# An antibody Fv against a DUF1876 protein, side chain by side chain

Our starting design was an antibody Fv, modelled lying across the strands and a helix of a DUF1876 domain-containing protein from Catenulisporales.

The starting Fv: VH: QVQLQQSGPRLVRPSQTLSLTCAISGDSNSIKYYAWSWIRQSPSRGLEWLGRTLVIERPVNDYAVSVKSRITVNPDTSRNQFTLQLNSVTPEDTALYYCARDLSPDGHGSFAYWGQGTLVTVSS VL: QSALTQPASVSGSPGQSITISCTGTSSDIGGYDDVSWYQQHPDKAPKVLLYDVSKRPSGVSSRFSGSKSGNTASLTISGLQAEDQADYHCSSLDRRTNLVFGGGTKLTVL

The target: MDLNVKRWRANVFLFEEDGETAATAVLETGANTIHGVGSAKRNPADFDVEGIGDELAAGRALIALGRRLLGITEEDIAQVEGHPVHVSE

Every structure and every change in binding described here was computed, and none was measured. Residues are numbered sequentially along each chain, and the antibody's are marked VH or VL.

VH covered the strands. Its CDR-H2 lay against target N11, F13, V26 and T33 and formed salt bridges with R9 and E28, while CDR-H3 rested on F15. VL took the helix, where VL D34 paired with target R68 and VL R96 with target D76. Next door, VL T97 hydrogen-bonded to the backbone of target H35.

Each new design was made from the best one so far, the incumbent, and compared with it.

## The VL loops along the helix

Design 1 combined VL S27F in CDR-L1 with VL R95N in CDR-L3. The serine had only grazed target E75, and the arginine had lain against I72 while hydrogen-bonding to the backbone of G71.

Predicted binding was greatly improved, and this became the incumbent. The phenylalanine rested on target E75. The asparagine kept the arginine's contacts, and added packing on G71 and a hydrogen bond to E75. Several VH contacts changed too, including the loss of the salt bridge from VH E57 to target R9. A closer fit to the helix was a plausible cause, though we could not credit either mutation alone.

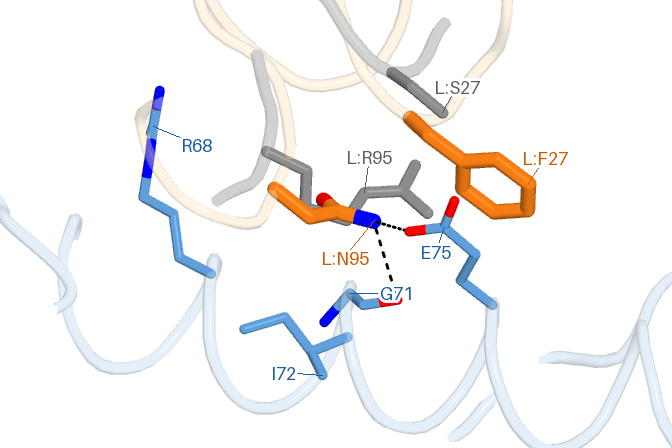
VL S27F and R95N beside target R68, G71, I72 and E75, with old side chains gray, new ones orange and target residues blue. The close-ups each come from a single predicted structure, whose polar contacts are dashed; only those that persist from model to model count as bonds in the text.

Design 2 introduced two aspartates, VL Y32D and N95D. The tyrosine had leaned on target R67 and R68, and the asparagine on G71, I72 and E75.

It ranked far lower, and the model could not place the Fv reliably. Aspartate at VL 95 would bring a negative charge up to target E75, and at VL 32 it would remove a broad ring from the arginines. Either could have been responsible.

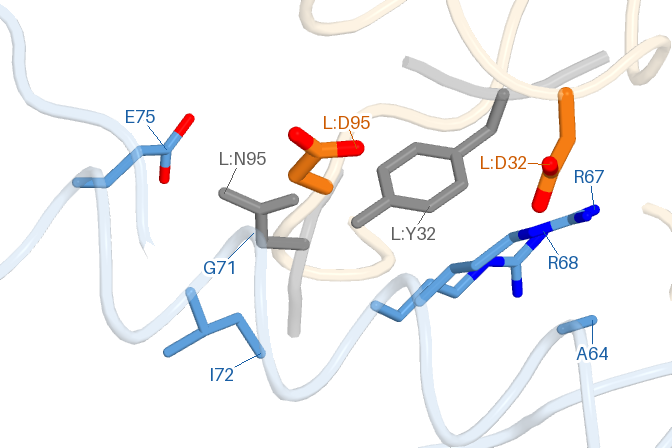
VL Y32D and N95D with target R67, R68, G71, I72 and E75.

Design 3 made the single mutation VL N95V, replacing the amide that hydrogen-bonded to target G71 and E75.

By the model, it was much less likely to bind, and no dependable pose emerged. Valine is close to asparagine in size, but it branches near the backbone and its side chain cannot hydrogen-bond. This site probably needed a polar partner.

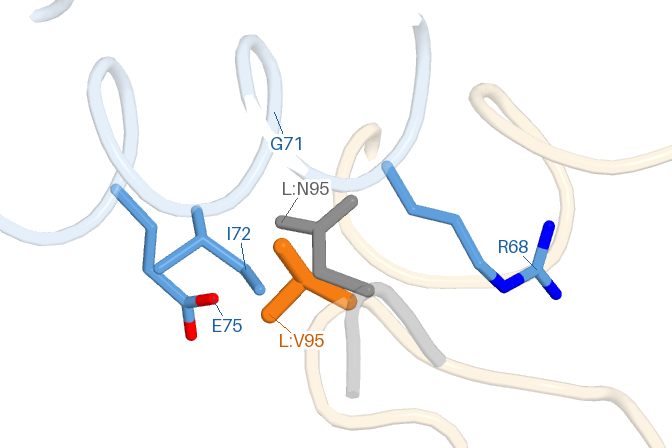
VL N95V laid onto the incumbent's pose, near target R68, G71, I72 and E75.

Design 4 paired VL F27W with VL D34Y, both in CDR-L1. The phenylalanine had touched target E75, and the aspartate had held the salt bridge to R68.

The pair was predicted to impair binding severely. Tryptophan spread over target E74 and E75, while tyrosine lay against V37 and the bridge to R68 was gone. That lost charge pair was the likelier culprit, although the larger ring at VL 27 was never tested alone.

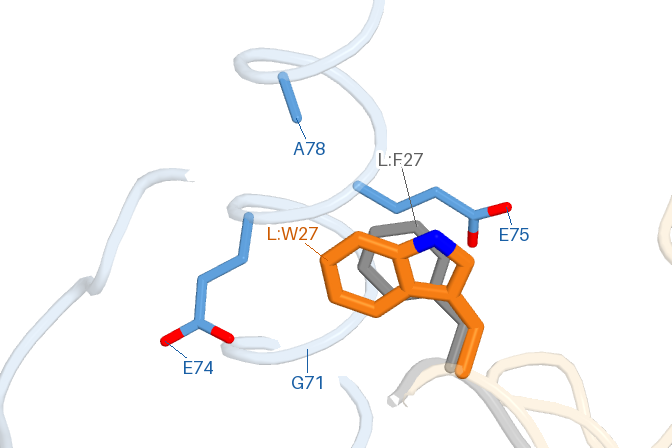
VL F27W beside target G71, E74, E75 and A78.

## The strand face and the neighboring helix

Design 5 carried VH Y33R in CDR-H1 and VH P105M in CDR-H3. Both original residues had rested on target F15.

Predicted binding was essentially unchanged, so the incumbent stayed. Arginine kept the contact with target F15 and bridged to E17, while methionine reached H35 and made a backbone hydrogen bond to T24. The new contacts bought nothing overall, perhaps because two flexible side chains had replaced more rigid ones.

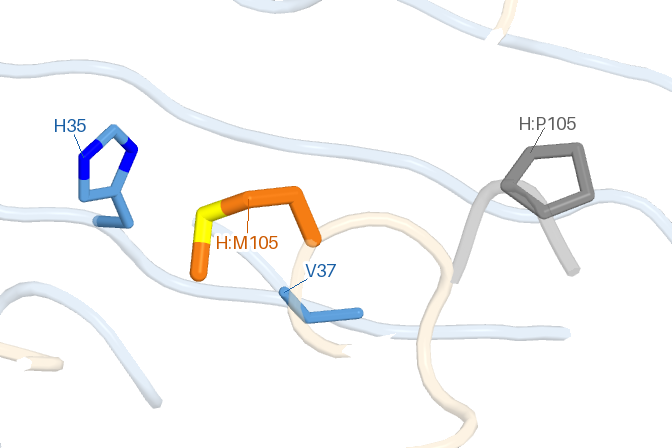
VH P105M near target H35 and V37, with the incumbent laid onto the new pose.

Design 6 was VL R96S. This CDR-L3 arginine had lain along target I72 and paired with D76.

It fell far below the incumbent in rank, with no trustworthy pose to inspect. Arginine offers a long stem for packing and a positive tip for an acid, and serine presumably could replace neither.

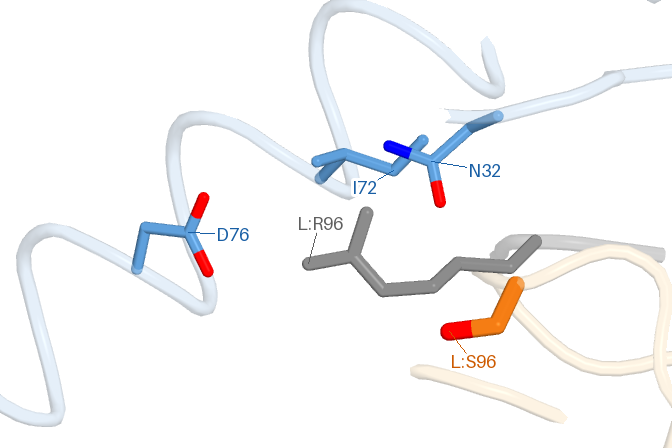
VL R96S laid onto the incumbent's pose, near target N32, I72 and D76.

In design 7, VL D34S replaced the aspartate that paired with target R68.

Predicted binding was sharply reduced, and the placement of the Fv became uncertain. Serine is small and polar, so crowding was an unlikely explanation. This single mutation pointed to the negative charge as the thing that mattered.

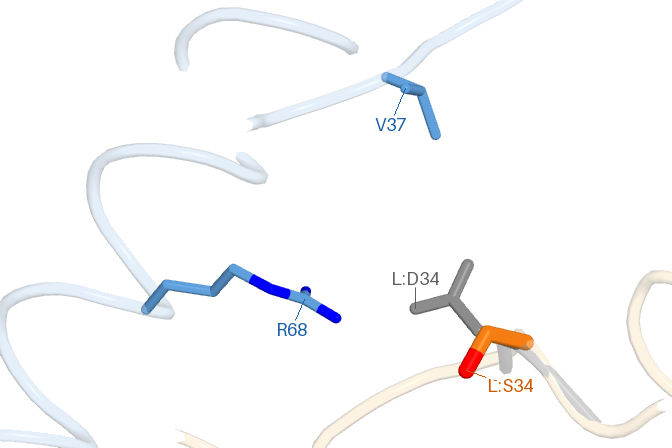
VL D34S laid onto the incumbent's pose, beside target V37 and R68.

Design 8 tried VL T97E. The threonine had nestled against target H35 and R68, between strand and helix, and hydrogen-bonded to the H35 backbone.

The model made this design far less likely to bind and settled on no clear pose. We might have expected an acid to suit target R68, but glutamate was probably too long for the space, and its charged side chain cannot donate a hydrogen bond as a hydroxyl can.

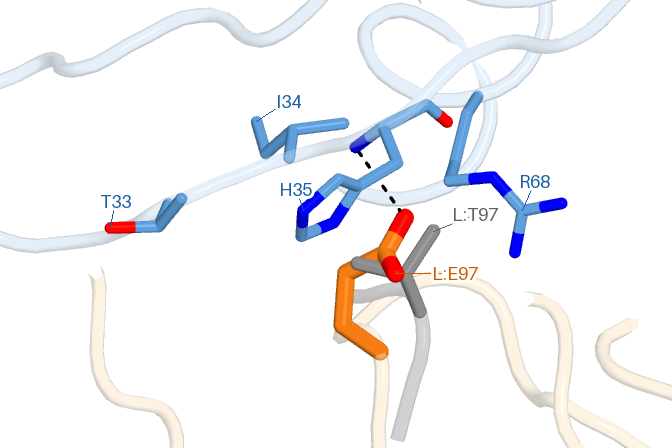
VL T97E with target T33, I34, H35 and R68.

Design 9 enlarged two residues over the strands, through VH Y33W and I56F. The tyrosine had contacted target F15, and the CDR-H2 isoleucine F13.

It ranked about level with the incumbent and was not kept. Tryptophan covered both target phenylalanines, and VH F56 touched those two as well as T24 and V26. This face apparently had room for larger rings without rewarding them.

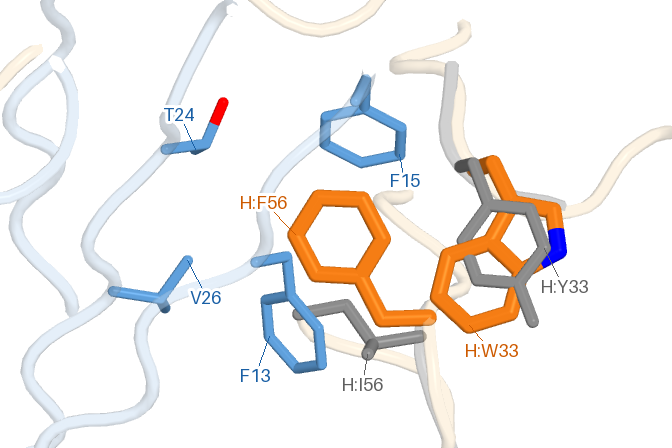
VH Y33W and I56F over target F13, F15, T24 and V26.

Design 10 was VL F27R, exchanging the ring that lay on target E75 for a positive side chain.

Predicted binding was reduced. The arginine still lay against target E75 and even formed a salt bridge with it. Such a pair may have repaid too little of the cost of shedding water and fixing a long side chain in place.

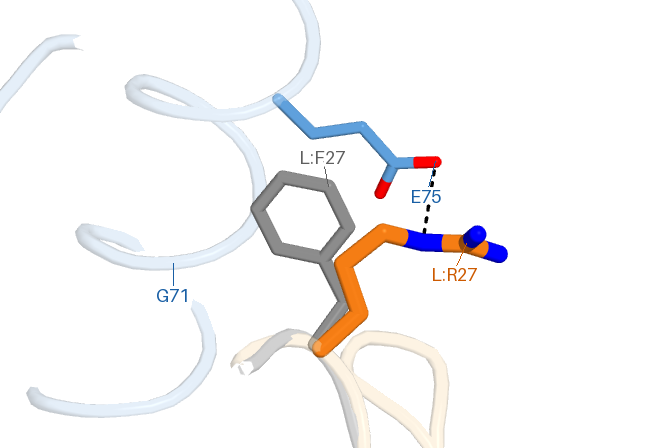
VL F27R beside target G71 and E75.

## CDR-H3 on the strands

Design 11 made the mutation VH D106S, where the aspartate had sat against target A22.

It ranked higher and became the incumbent. Serine settled against target F15 and V37. Elsewhere, VH Y33 moved from target F15 to F13, VH R52 met target H35, and VH D62 regained target T33. A small, neutral residue likely suited this largely nonpolar patch better than a carboxylate did.

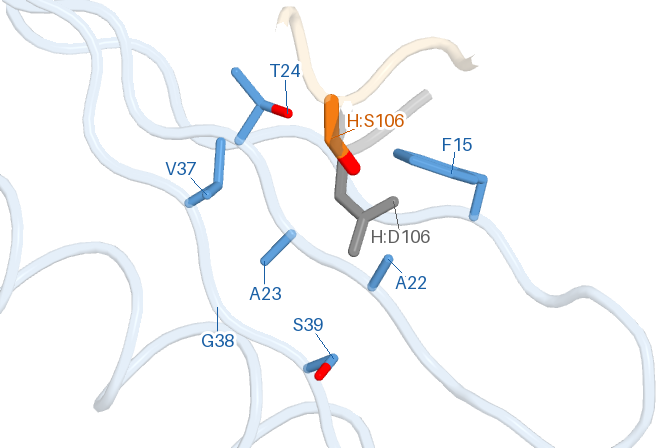
VH D106S among target F15, A22, T24 and V37.

Design 12 changed that position again with VH S106H, replacing the serine that touched target F15 and V37.

This mutation was predicted to impair binding. Histidine lay against target A22, as aspartate had, and VH R52 lost its contact with target H35. The ring was perhaps too large to sit where serine did.

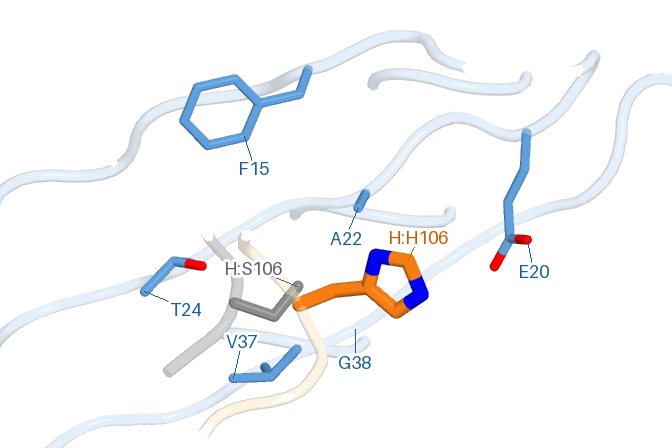
VH S106H among target F15, E20, A22 and V37.

## CDR-H2 and the VL loops

Design 13 was VL M96 in place of arginine, the mutation R96M. In this incumbent, the arginine had touched target N32 and I72 and bridged to both E75 and D76.

Predicted binding dropped steeply, leaving no reliable pose. Methionine preserves much of arginine's length, yet it failed to substitute, just as serine had. Together, the two suggested that the acidic end of the helix needed the positive charge.

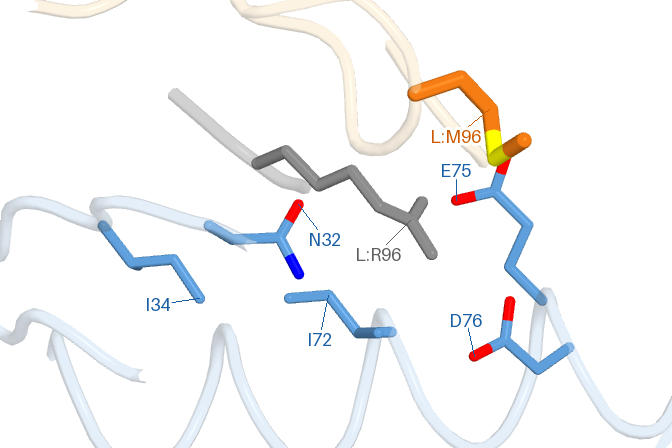
VL R96M laid onto the incumbent's pose, near target N32, I72, E75 and D76.

Design 14 joined VH R52W to VL D34R. The CDR-H2 arginine had rested on target H35, and the aspartate had paired with R68.

It ranked far lower. The Fv shifted on the target, with tryptophan still on H35 and the new arginine hydrogen-bonding to S39. Repulsion from target R68 was a reasonable explanation, consistent with the earlier losses of this acid, although the tryptophan may have contributed.

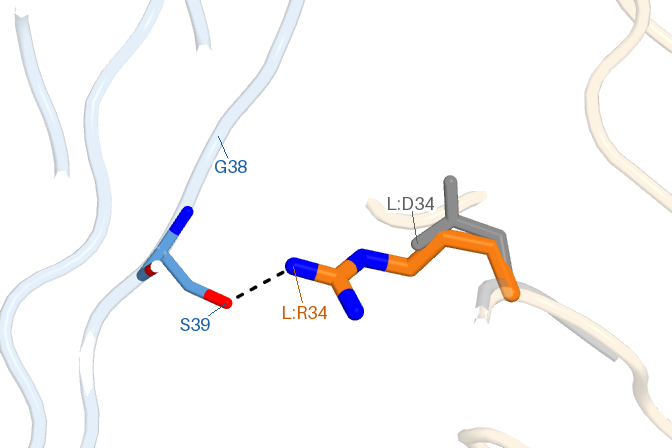
VL D34R near target G38 and S39, with the incumbent laid onto the new pose.

Design 15 combined VH R58Q and VL N95E. The CDR-H2 arginine had paired with target E28 while sitting near the like-charged R9. The asparagine had hydrogen-bonded to target G71 and E75.

By the model, binding became much less likely. Glutamine found no lasting contact. Glutamate still lay on target G71 and I72 but made neither hydrogen bond, and VL T97 lost its bond to the target H35 backbone. As with aspartate and valine, VL 95 lacked a side-chain donor, though the missing VH salt bridge could also have mattered.

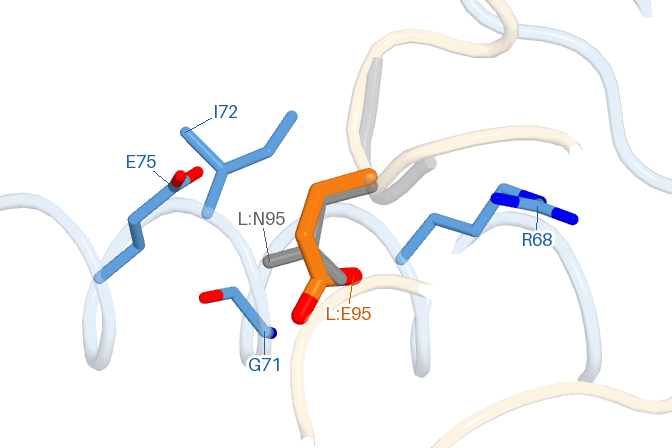
VL N95E beside target R68, G71, I72 and E75.

Design 16 brought together VL F27Y and VL N98R. The phenylalanine had rested on target E75, while the CDR-L3 asparagine had no consistent contact with the target.

Predicted binding was improved, and both mutations were kept. Tyrosine stayed on target E75, and arginine only brushed the loop residues A31 and N32. VH N61 gained a backbone hydrogen bond to target T33, while VH D62 lost its hydrogen bond to target H35. These small changes did not clearly explain the gain, and neither mutation was tested separately.

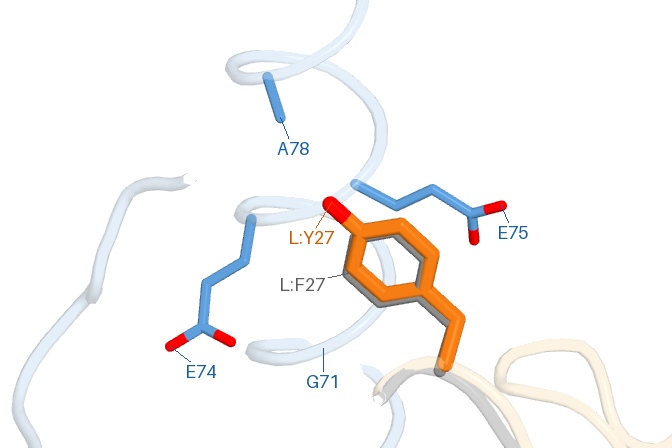
VL F27Y beside target G71, E74, E75 and A78.

## The whole interface

Design 16 was the best overall. It carried VH D106S with VL S27Y, R95N and N98R, ranked far higher than the start, and had a confidently modelled interface.

Its sequence: VH: QVQLQQSGPRLVRPSQTLSLTCAISGDSNSIKYYAWSWIRQSPSRGLEWLGRTLVIERPVNDYAVSVKSRITVNPDTSRNQFTLQLNSVTPEDTALYYCARDLSPSGHGSFAYWGQGTLVTVSS VL: QSALTQPASVSGSPGQSITISCTGTSYDIGGYDDVSWYQQHPDKAPKVLLYDVSKRPSGVSSRFSGSKSGNTASLTISGLQAEDQADYHCSSLDNRTRLVFGGGTKLTVL

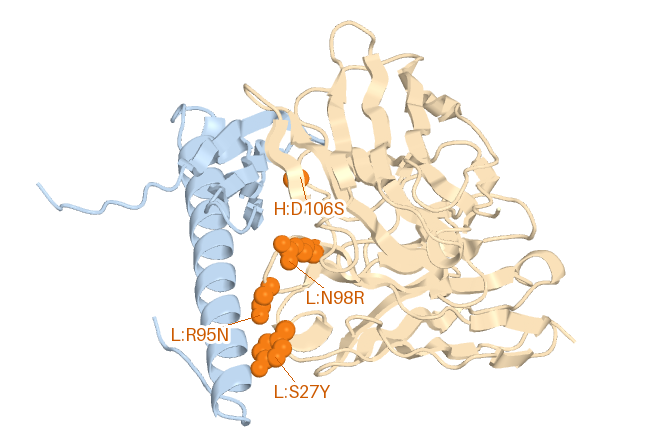
The final complex, with the target pale blue, the Fv pale orange and side chains that differ from the start as orange spheres.

So what did this target want from a binder? Along the helix, the predictions favored specific polar partners: an acid at VL 34 for target R68, an arginine at VL 96 for target E75 and D76, and an asparagine at VL 95 to hydrogen-bond with target G71 and E75. They also favored threonine at VL 97 against the target H35 backbone, and phenylalanine or tyrosine at VL 27 over target E75.

On the strands, the predictions favored a small, neutral residue at VH 106, beside target F15 and V37. VH 33, 56 and 105 supplied packing around target F13 and F15, and accepted paired substitutions with little predicted effect.

The changes to avoid, by the model, were removing either VL charge that paired with the helix, putting an acid at VL 95 or 97, giving up the hydrogen bonds at VL 95, and adding bulk at VH 106. An extra salt bridge or a wider ring was no guarantee of better predicted binding.